The target was the bacterial competence protein TfoX.

Target sequence: MSKPLQNDLPGLGPKSLAMLAAAGIHDRAALQRLGAVAAYLQIKRAGQPPSLNLLWALEGALTGQHWQTVAREERTRLLLTLDAAQHPPSP

Starting antibody Fv: VH: QVQLVQSGAEVKKPGASVKVSCKGSGYYFTDHDIHWVRQAPGQRLEWIGEIDMQDGKAKYNQKFKGRVTLTVDISASTAYMELSSLRSEDTAVYYCAREIHRGIFTIWGQGTLVTVSS VL: DVVMTQSPLSLPVTPGEPASISCRSSQSVLGNDDKNYLNWYLQKPGQSPQLLIYGGSNRLSGVPDRFSGSGSGTDFTLKISRVEAEDVGVYYCMQGVDLPLTFGQGTKVEIK

Folding the sequences together gives this model.
Amino acid sequence: MSKPLQNDLPGLGPKSLAMLAAAGIHDRAALQRLGAVAAYLQIKRAGQPPSLNLLWALEGALTGQHWQTVAREERTRLLLTLDAAQHPPSP
Amino acid sequence: QVQLVQSGAEVKKPGASVKVSCKGSGYYFTDHDIHWVRQAPGQRLEWIGEIDMQDGKAKYNQKFKGRVTLTVDISASTAYMELSSLRSEDTAVYYCAREIHRGIFTIWGQGTLVTVSS
Amino acid sequence: DVVMTQSPLSLPVTPGEPASISCRSSQSVLGNDDKNYLNWYLQKPGQSPQLLIYGGSNRLSGVPDRFSGSGSGTDFTLKISRVEAEDVGVYYCMQGVDLPLTFGQGTKVEIK
Repeated sequence: MSKPLQNDLPGLGPKSLAMLAAAGIHDRAALQRLGAVAAYLQIKRAGQPPSLNLLWALEGALTGQHWQTVAREERTRLLLTLDAAQHPPSP
Repeated sequence: QVQLVQSGAEVKKPGASVKVSCKGSGYYFTDHDIHWVRQAPGQRLEWIGEIDMQDGKAKYNQKFKGRVTLTVDISASTAYMELSSLRSEDTAVYYCAREIHRGIFTIWGQGTLVTVSS
Repeated sequence: DVVMTQSPLSLPVTPGEPASISCRSSQSVLGNDDKNYLNWYLQKPGQSPQLLIYGGSNRLSGVPDRFSGSGSGTDFTLKISRVEAEDVGVYYCMQGVDLPLTFGQGTKVEIK
């Protein structure tokens, strides 16, 4: 079984793919299981906070949207999901 | 953890100026505009202005025309609000808030009490 | 400026009973994208405001489902189905459609 190639994640350049790989996210299936927000957070935990351009690109790679369309049209949903994930309910 | 931490309380005389800082951490600082909101004792929340983190340009509530200046030091991840020609009615808690979109603020600073008294 | 008017301004409640807060704007809060930019904040005593509802009816994650928002255009309502002690504070509606951003007067909810 062949693994998804980097072209299976449209809109992600070599720098973004390297950040995904460094965070242990190696193919589209892994990214799809996590979702864009969880993947962004996994990369953030590995270093400095990346810009939201990465978040838009991750979502666009999964949905087939252009990252600029994601940034304009999905901002509120994605950022509220991100904030919720960074402030989970107390145990 | 994402947070905004503001400078401490200030006591000022009428006619003086105050500069309140708001340091962001836990996120890419220029990805979100910073807004400033104040609340005088027993009064409603009042919007002061916003600073666009992409171009450094501010927009102001015209009520404060000429007395408020919003700035940012990107290298320090810090936004500033300066209010000049202080009056007793400027006594308030001043908040910074990080904008998601069009007045949706999920992260607020802890507030800075500015007291103006003769 | 868009004037935001809340009713009532004071709302003493018995724990377990419902509460309802009205917010009316002097102009439509509908943006060019046909979305309502009406938000509800709670300010608990001694704290910064916290977001509860955005877009008139969308509950922020982590906000209990006893909170609900409704309305469109100029007339909005926040409901608490069963008030709890932790719900005390001042509730503000706020519009995000036009600058300056403006808040209602606040509704102080307290346990009687």

Every structure and outcome described here is a prediction from a model, plausible but untested by experiment.

## Candidate 1: Four sites, both chains

Heavy-chain G26->Y, D31->L and T106->S came with light-chain Y54->W (numbering is sequential along each chain). G26 had hydrogen-bonded through its backbone to target K44, and D31 had engaged target S51, L52 and R75. T106 had bonded to target D83, while Y54 lay against target T76 and L80.

This candidate was predicted to bind more loosely than the starting design. The binder shifted, Y26 lost K44, and L31 only grazed L52, though S106 kept its bond and W54 added target R77. The lost hydrogen bonds may have outweighed the new packing.

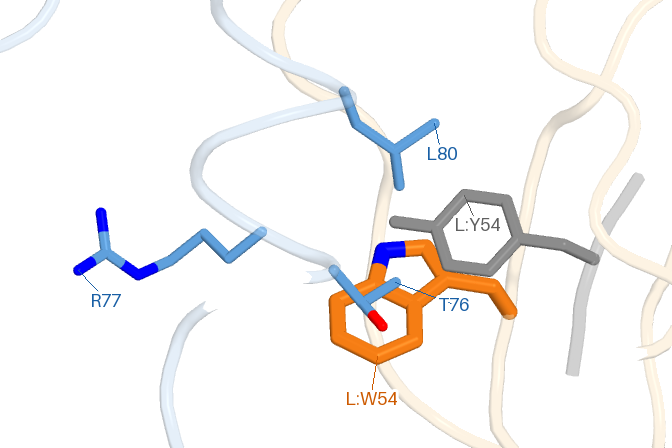
Light-chain Y54->W, with the old side chain gray, the new one orange, and target T76, R77 and L80 blue. Only one of the repeated predictions is pictured each time, with dashes for its possible hydrogen bonds; the text follows the consensus of the predictions, so the two can differ.

## Candidate 2: Threonine at 28

Heavy-chain Y28->T removed a ring resting on target P50 and S51, and heavy-chain I104->L altered a residue that brushed target T76 and L80.

Following these mutations, modelled binding was weaker. T28 hydrogen-bonded to the P50 backbone and L104 leaned on L80, apparently too little to replace the ring.

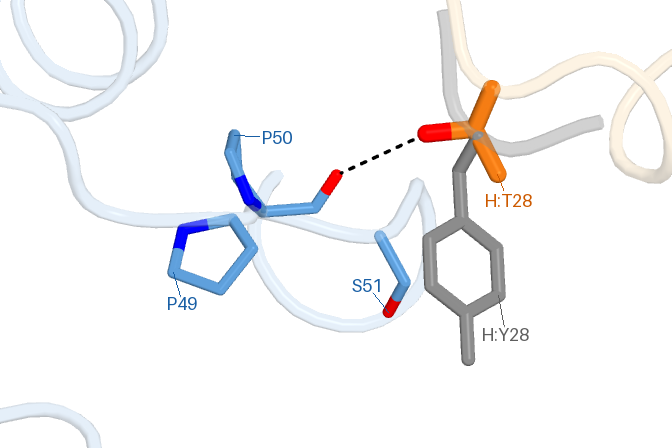
Heavy-chain Y28->T beside target P49, P50 and S51.

## Candidate 3: Proline at 100

Heavy-chain G26->Y, at the contact with target K44, was paired with heavy-chain I100->P. The isoleucine had nestled against target L79 and L80, its backbone bonded to target R75.

With both introduced, predicted affinity fell sharply. The model could not place the binder reliably, leaving no contacts to interpret. Proline restricts the backbone and lacks an amide hydrogen, which may have mattered here.

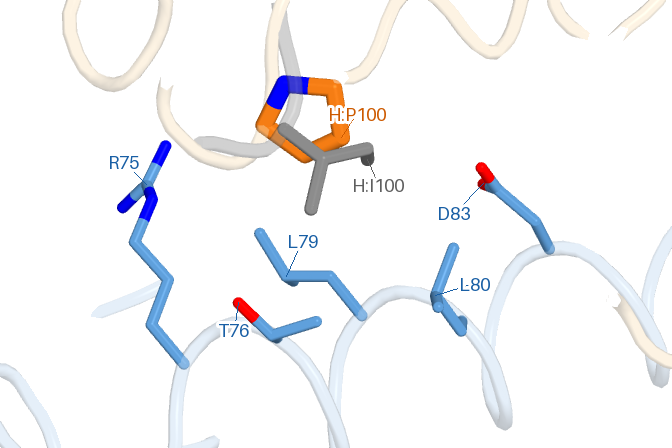
Heavy-chain I100->P, overlaid on the working design's pose near target R75, L79 and L80.

## Candidate 4: A pair of leucines

Heavy-chain D31->L replaced an aspartate that touched target S51 and bonded to the target's L52 backbone. Light-chain S61->L changed a serine that skimmed target A84.

In silico, the pair lowered affinity greatly, and no dependable pose emerged. Leucine's side chain cannot hydrogen-bond, making position 31 the likelier culprit, though it was never changed alone.

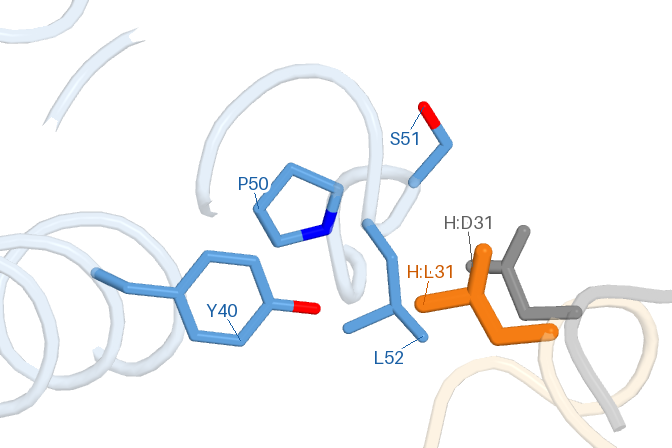
Heavy-chain D31->L, overlaid on the working design's pose near target P50, S51 and L52.

## Candidate 5: Glutamate at 32

Heavy-chain H32->E stood alone, replacing a histidine that sat against target L52.

The variant was expected to bind far more loosely, and its placement was uncertain. Burying a charge beside a leucine is costly, so this site probably preferred a ring to an acid.

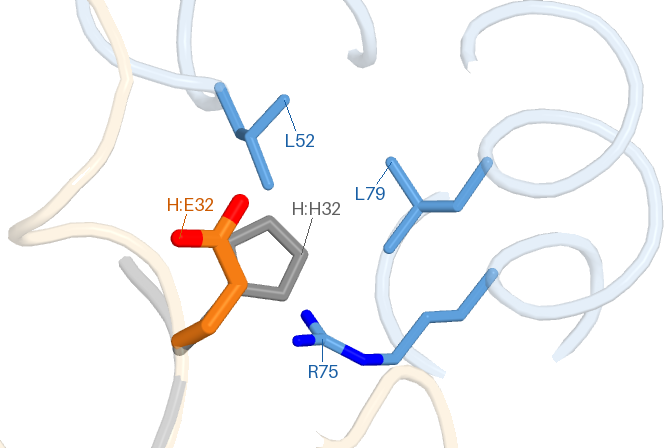
Heavy-chain H32->E, overlaid on the working design's pose near target L52, R75 and L79.

## Candidate 6: Arginine at 27

Heavy-chain Y27->R exchanged a tyrosine that only just reached target P49.

After the swap, computed binding was weaker. R27 found no lasting partner, and the binder shifted. Heavy-chain Y28 left target P50 and S51 for K44 and Q86, while K44 traded its bond with heavy-chain G26 for a salt bridge with D31. The aromatic residue at 27 may have supported the loop's shape.

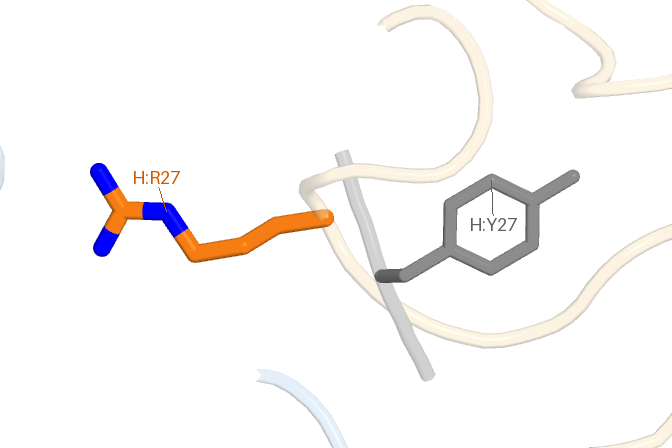
Heavy-chain Y27->R, with the earlier binder overlaid on the candidate's pose and no target residue near enough to draw.

## Candidate 7: Tryptophan at 101

Heavy-chain H101->W enlarged a residue in faint contact with target R75 and T76.

With tryptophan in place, predicted affinity fell. W101 pressed against target R75 and L79, but the binder moved, pulling heavy-chain G26 off target K44 and heavy-chain Y28 off target P50 and S51. Accommodating the larger ring seemed to cost more than it earned.

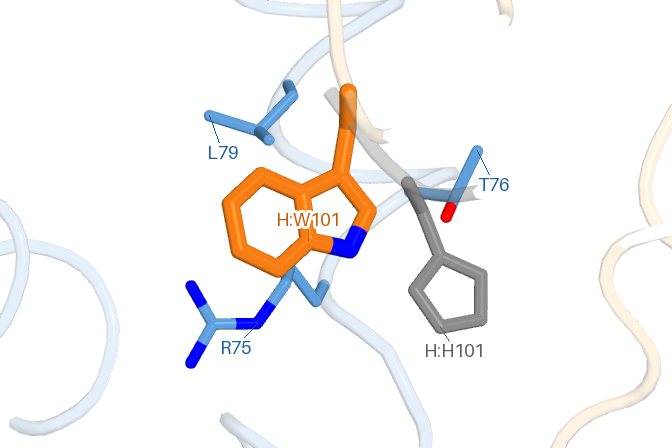
Heavy-chain H101->W beside target R75, T76 and L79.

## Candidate 8: Arginine and threonine

Heavy-chain G26->R changed the partner of target K44, and light-chain Y54->T changed the ring covering target T76 and L80.

In the model, these mutations cut affinity steeply. The pose shifted, R26 held no stable contact, and T54 scarcely reached the tyrosine's partners. Charge repulsion from K44 and lost packing were both plausible causes.

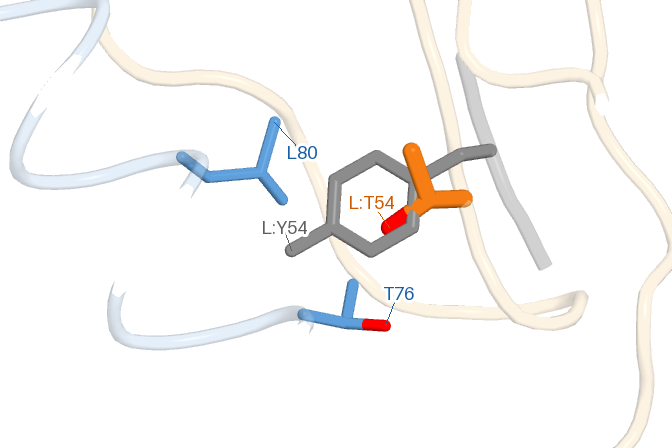
Light-chain Y54->T beside target T76 and L80.

## Candidate 9: Polar residues at 28 and 100

Heavy-chain Y28->E and I100->T replaced the ring on target P50 and S51 and the isoleucine on target L79 and L80.

This binder was predicted to hold the target far more loosely, with no trustworthy pose. Threonine, smaller and more polar than isoleucine, probably suited those leucines poorly, although its effect was not isolated.

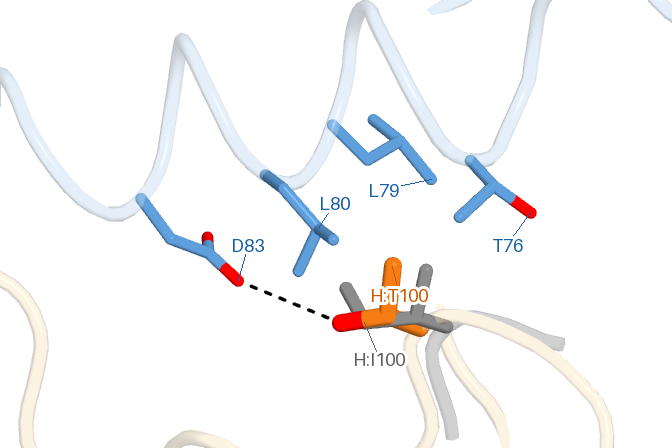
Heavy-chain I100->T near target T76, L79, L80 and D83.

## Candidate 10: Glutamate at 28, tyrosine at 32

Heavy-chain Y28->E returned, now with heavy-chain H32->Y. Y28 had covered target P50 and S51, and H32 had touched target L52.

Following the two mutations, modelled binding was stronger, and this became the working design. E28 kept only S51, while Y32 spanned target L52 and L79. A longer ring bridging two leucines was an appealing explanation, but neither mutation was tried alone.

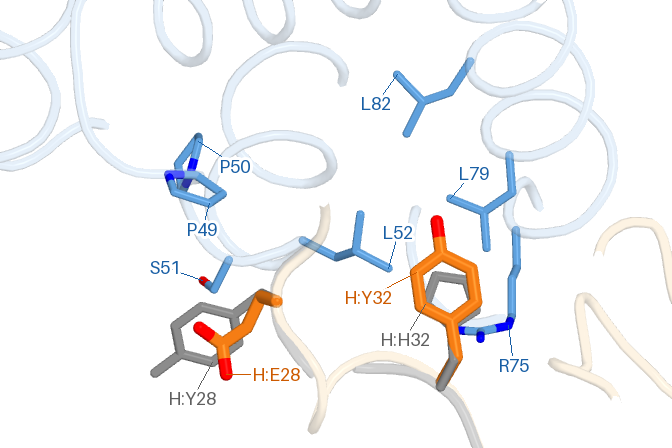
Heavy-chain H32->Y and Y28->E near target P50, S51, L52 and L79.

## Candidate 11: Asparagine at 106

Heavy-chain T106->N replaced a threonine hydrogen-bonded to target D83.

With asparagine introduced, computed affinity dropped below that of the new working design. N106 kept the bond and also reached target L80, so the contacts did not explain the loss.

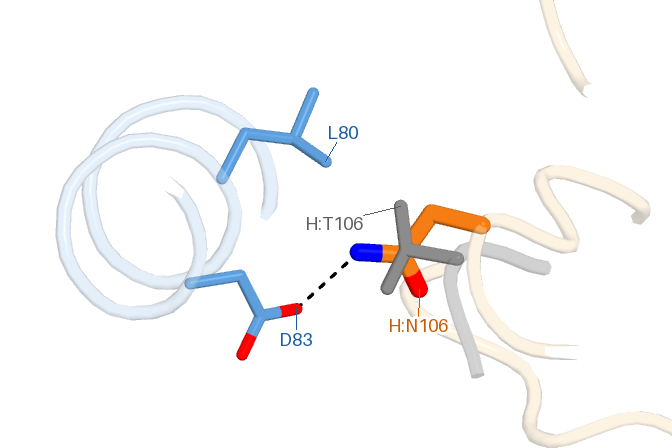
Heavy-chain T106->N beside target L80 and D83.

## Candidate 12: Aspartate at 26

Heavy-chain G26->D added a side chain where only backbone had bonded to target K44.

In silico, the mutation raised affinity, and it joined the working design. D26 preserved the backbone bond and formed a salt bridge with K44. Complementary charge likely explained the gain, something neither tyrosine nor arginine had offered here.

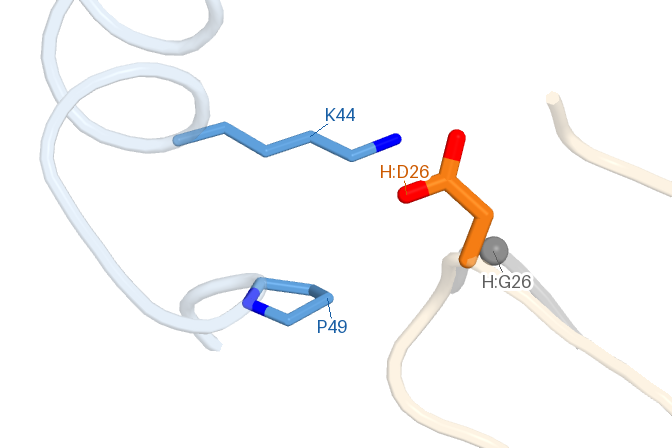
Heavy-chain G26->D beside target K44 and P49.

## Candidate 13: Revisiting 28 and 104

Heavy-chain E28->T and I104->L changed a residue resting on target S51 and another at the fringe of target T76 and L80.

The candidate was predicted to bind about as well as the working design and was not kept. T28 bonded to the backbone of target P49 and P50, while L104 stayed peripheral. Heavy-chain I100 lost target L80 and light-chain Y54 lost target T76, perhaps cancelling the gain.

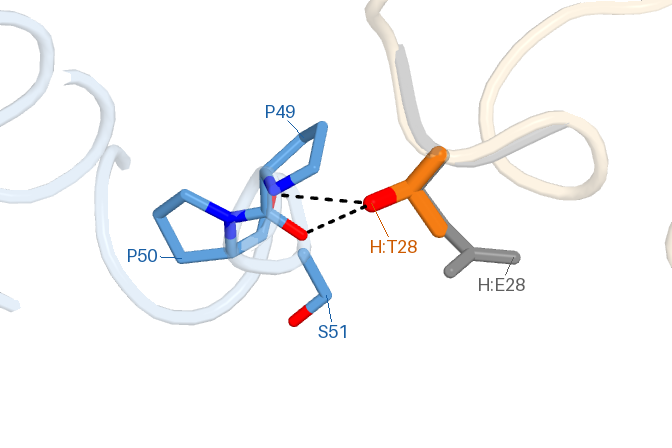
Heavy-chain E28->T beside target P49, P50 and S51.

## Candidate 14: Two heavy-chain loops

Heavy-chain Y27->W, E28->L, M53->P and Q54->K arrived together. Y27 had grazed target P49 and E28 had touched target S51, while the other two had no consistent contact.

Following these changes, predicted binding was stronger, and all four entered the working design. The contacts were essentially unchanged and gave no explanation. Loop shape may have contributed, but no single mutation could take the credit.

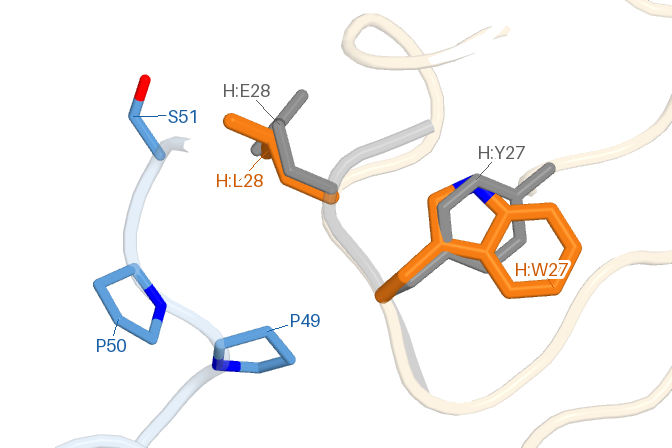
Heavy-chain E28->L and Y27->W near target P49, P50 and S51.

## Candidate 15: Neighbouring phenylalanines

Heavy-chain D26->G, I100->F and H101->F came with light-chain D98->E. D26 had paired with target K44, I100 had lain on target L79 and L80, and H101 had brushed target R75 and T76. D98 had no regular partner.

With this set introduced, modelled affinity plunged, and the pose was unresolved. Giving up the salt bridge and crowding the leucines could both have contributed.

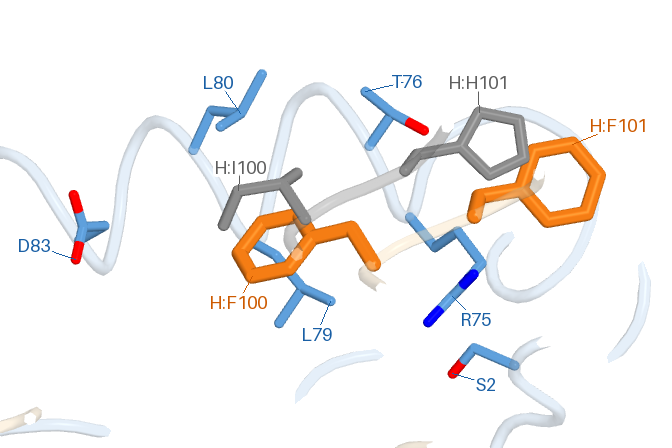
Heavy-chain I100->F and H101->F near target R75, T76, L79 and L80.

## Candidate 16: Tryptophan at 100

Heavy-chain I100->W was the sole mutation, at the residue holding target R75, L79 and L80.

Computationally, it lowered affinity by a wide margin. The binder adopted a different pose, with W100 against target P4, G13, P14 and L17. The original site apparently had no room for so large a ring.

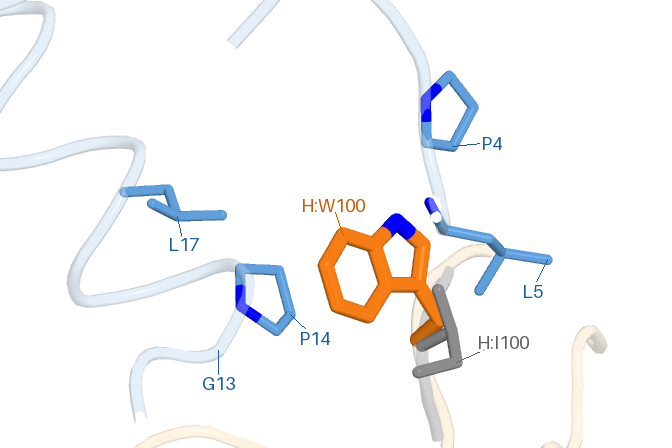
Heavy-chain I100->W, with the earlier binder overlaid on the candidate's pose near target P4, G13, P14 and L17.

## Candidate 17: Rings at 27 and 100

Heavy-chain W27->Y restored tyrosine at the glancing contact with target P49, and heavy-chain I100->F replaced the isoleucine against target L79 and L80.

This variant was expected to bind much more loosely, and the model settled on no clear pose. Earlier working designs had tolerated Y27, so suspicion fell on phenylalanine's bulk.

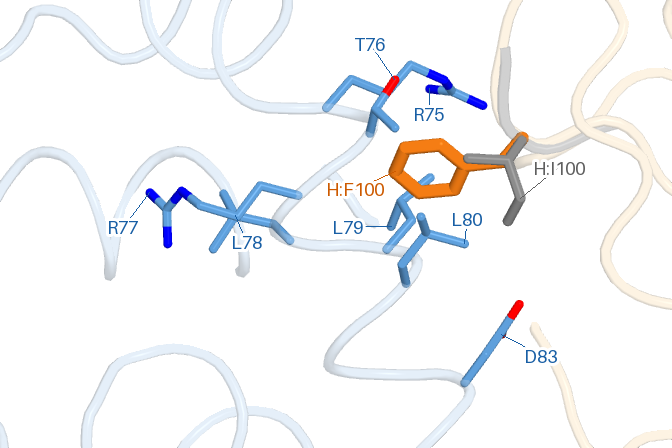
Heavy-chain I100->F, overlaid on the working design's pose near target R75, L79, L80 and D83.

## Candidate 18: Leucine at 100, with company

Heavy-chain W27->Y, L28->F and I100->L accompanied light-chain K35->R. W27 and K35 had skimmed target P49 and E73 respectively, L28 had touched target S51, and I100 had engaged target R75, L79 and L80.

Following these mutations, predicted binding was weaker. L100 kept the isoleucine's contacts and added target T76, F28 added target P50, Y27 stayed marginal, and R35 lost touch with the target. The contacts offered no clear cause, though leucine's resemblance to isoleucine may explain why this setback was milder than others involving position 100.

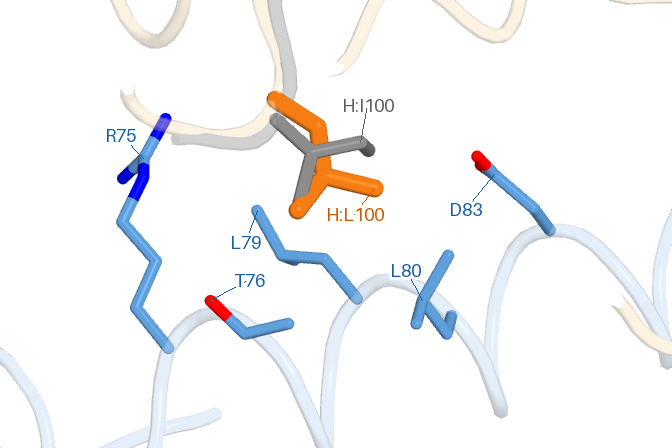
Heavy-chain I100->L beside target R75, T76, L79 and L80.

## The design and its target

Candidate 14 ranked highest overall and was predicted to bind far better than the start. It carried heavy-chain G26->D, Y27->W, Y28->L, H32->Y, M53->P and Q54->K, with the light chain unchanged.

Final sequence: VH: QVQLVQSGAEVKKPGASVKVSCKGSDWLFTDYDIHWVRQAPGQRLEWIGEIDPKDGKAKYNQKFKGRVTLTVDISASTAYMELSSLRSEDTAVYYCAREIHRGIFTIWGQGTLVTVSS VL: DVVMTQSPLSLPVTPGEPASISCRSSQSVLGNDDKNYLNWYLQKPGQSPQLLIYGGSNRLSGVPDRFSGSGSGTDFTLKISRVEAEDVGVYYCMQGVDLPLTFGQGTKVEIK

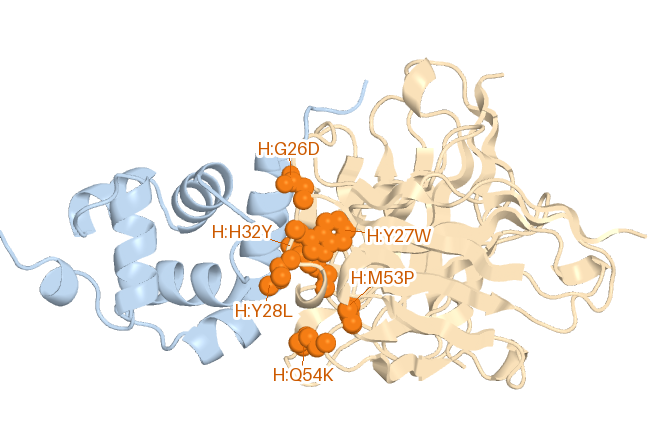
The final complex, with the target pale blue, the binder pale orange, and side chains that differ from the start as orange spheres.

The predictions favored well-fitted hydrophobic cover for target L52, L79 and L80. That meant isoleucine at heavy-chain 100 and an aromatic ring at heavy-chain 32, supported by light-chain Y54 and L60.

Around that patch they favored matched polar partners on the heavy chain: aspartate at 26 for target K44, D31 for the target's L52 backbone, and R98 and T106 for target D83. At the edge, heavy-chain V2 met target H87, position 27 seemed best kept aromatic, and position 28 accepted varied side chains against target S51.

The heavy-chain changes disfavored on their own were glutamate at 32, arginine at 27, asparagine at 106, and tryptophan at 100 or 101. Combined mutations also argued, less directly, against phenylalanine, proline or threonine at heavy-chain 100, tyrosine or arginine at 26, leucine at 31, and threonine at light-chain 54. Extra contacts alone did not ensure better predicted binding, especially when the binder had to shift to make them.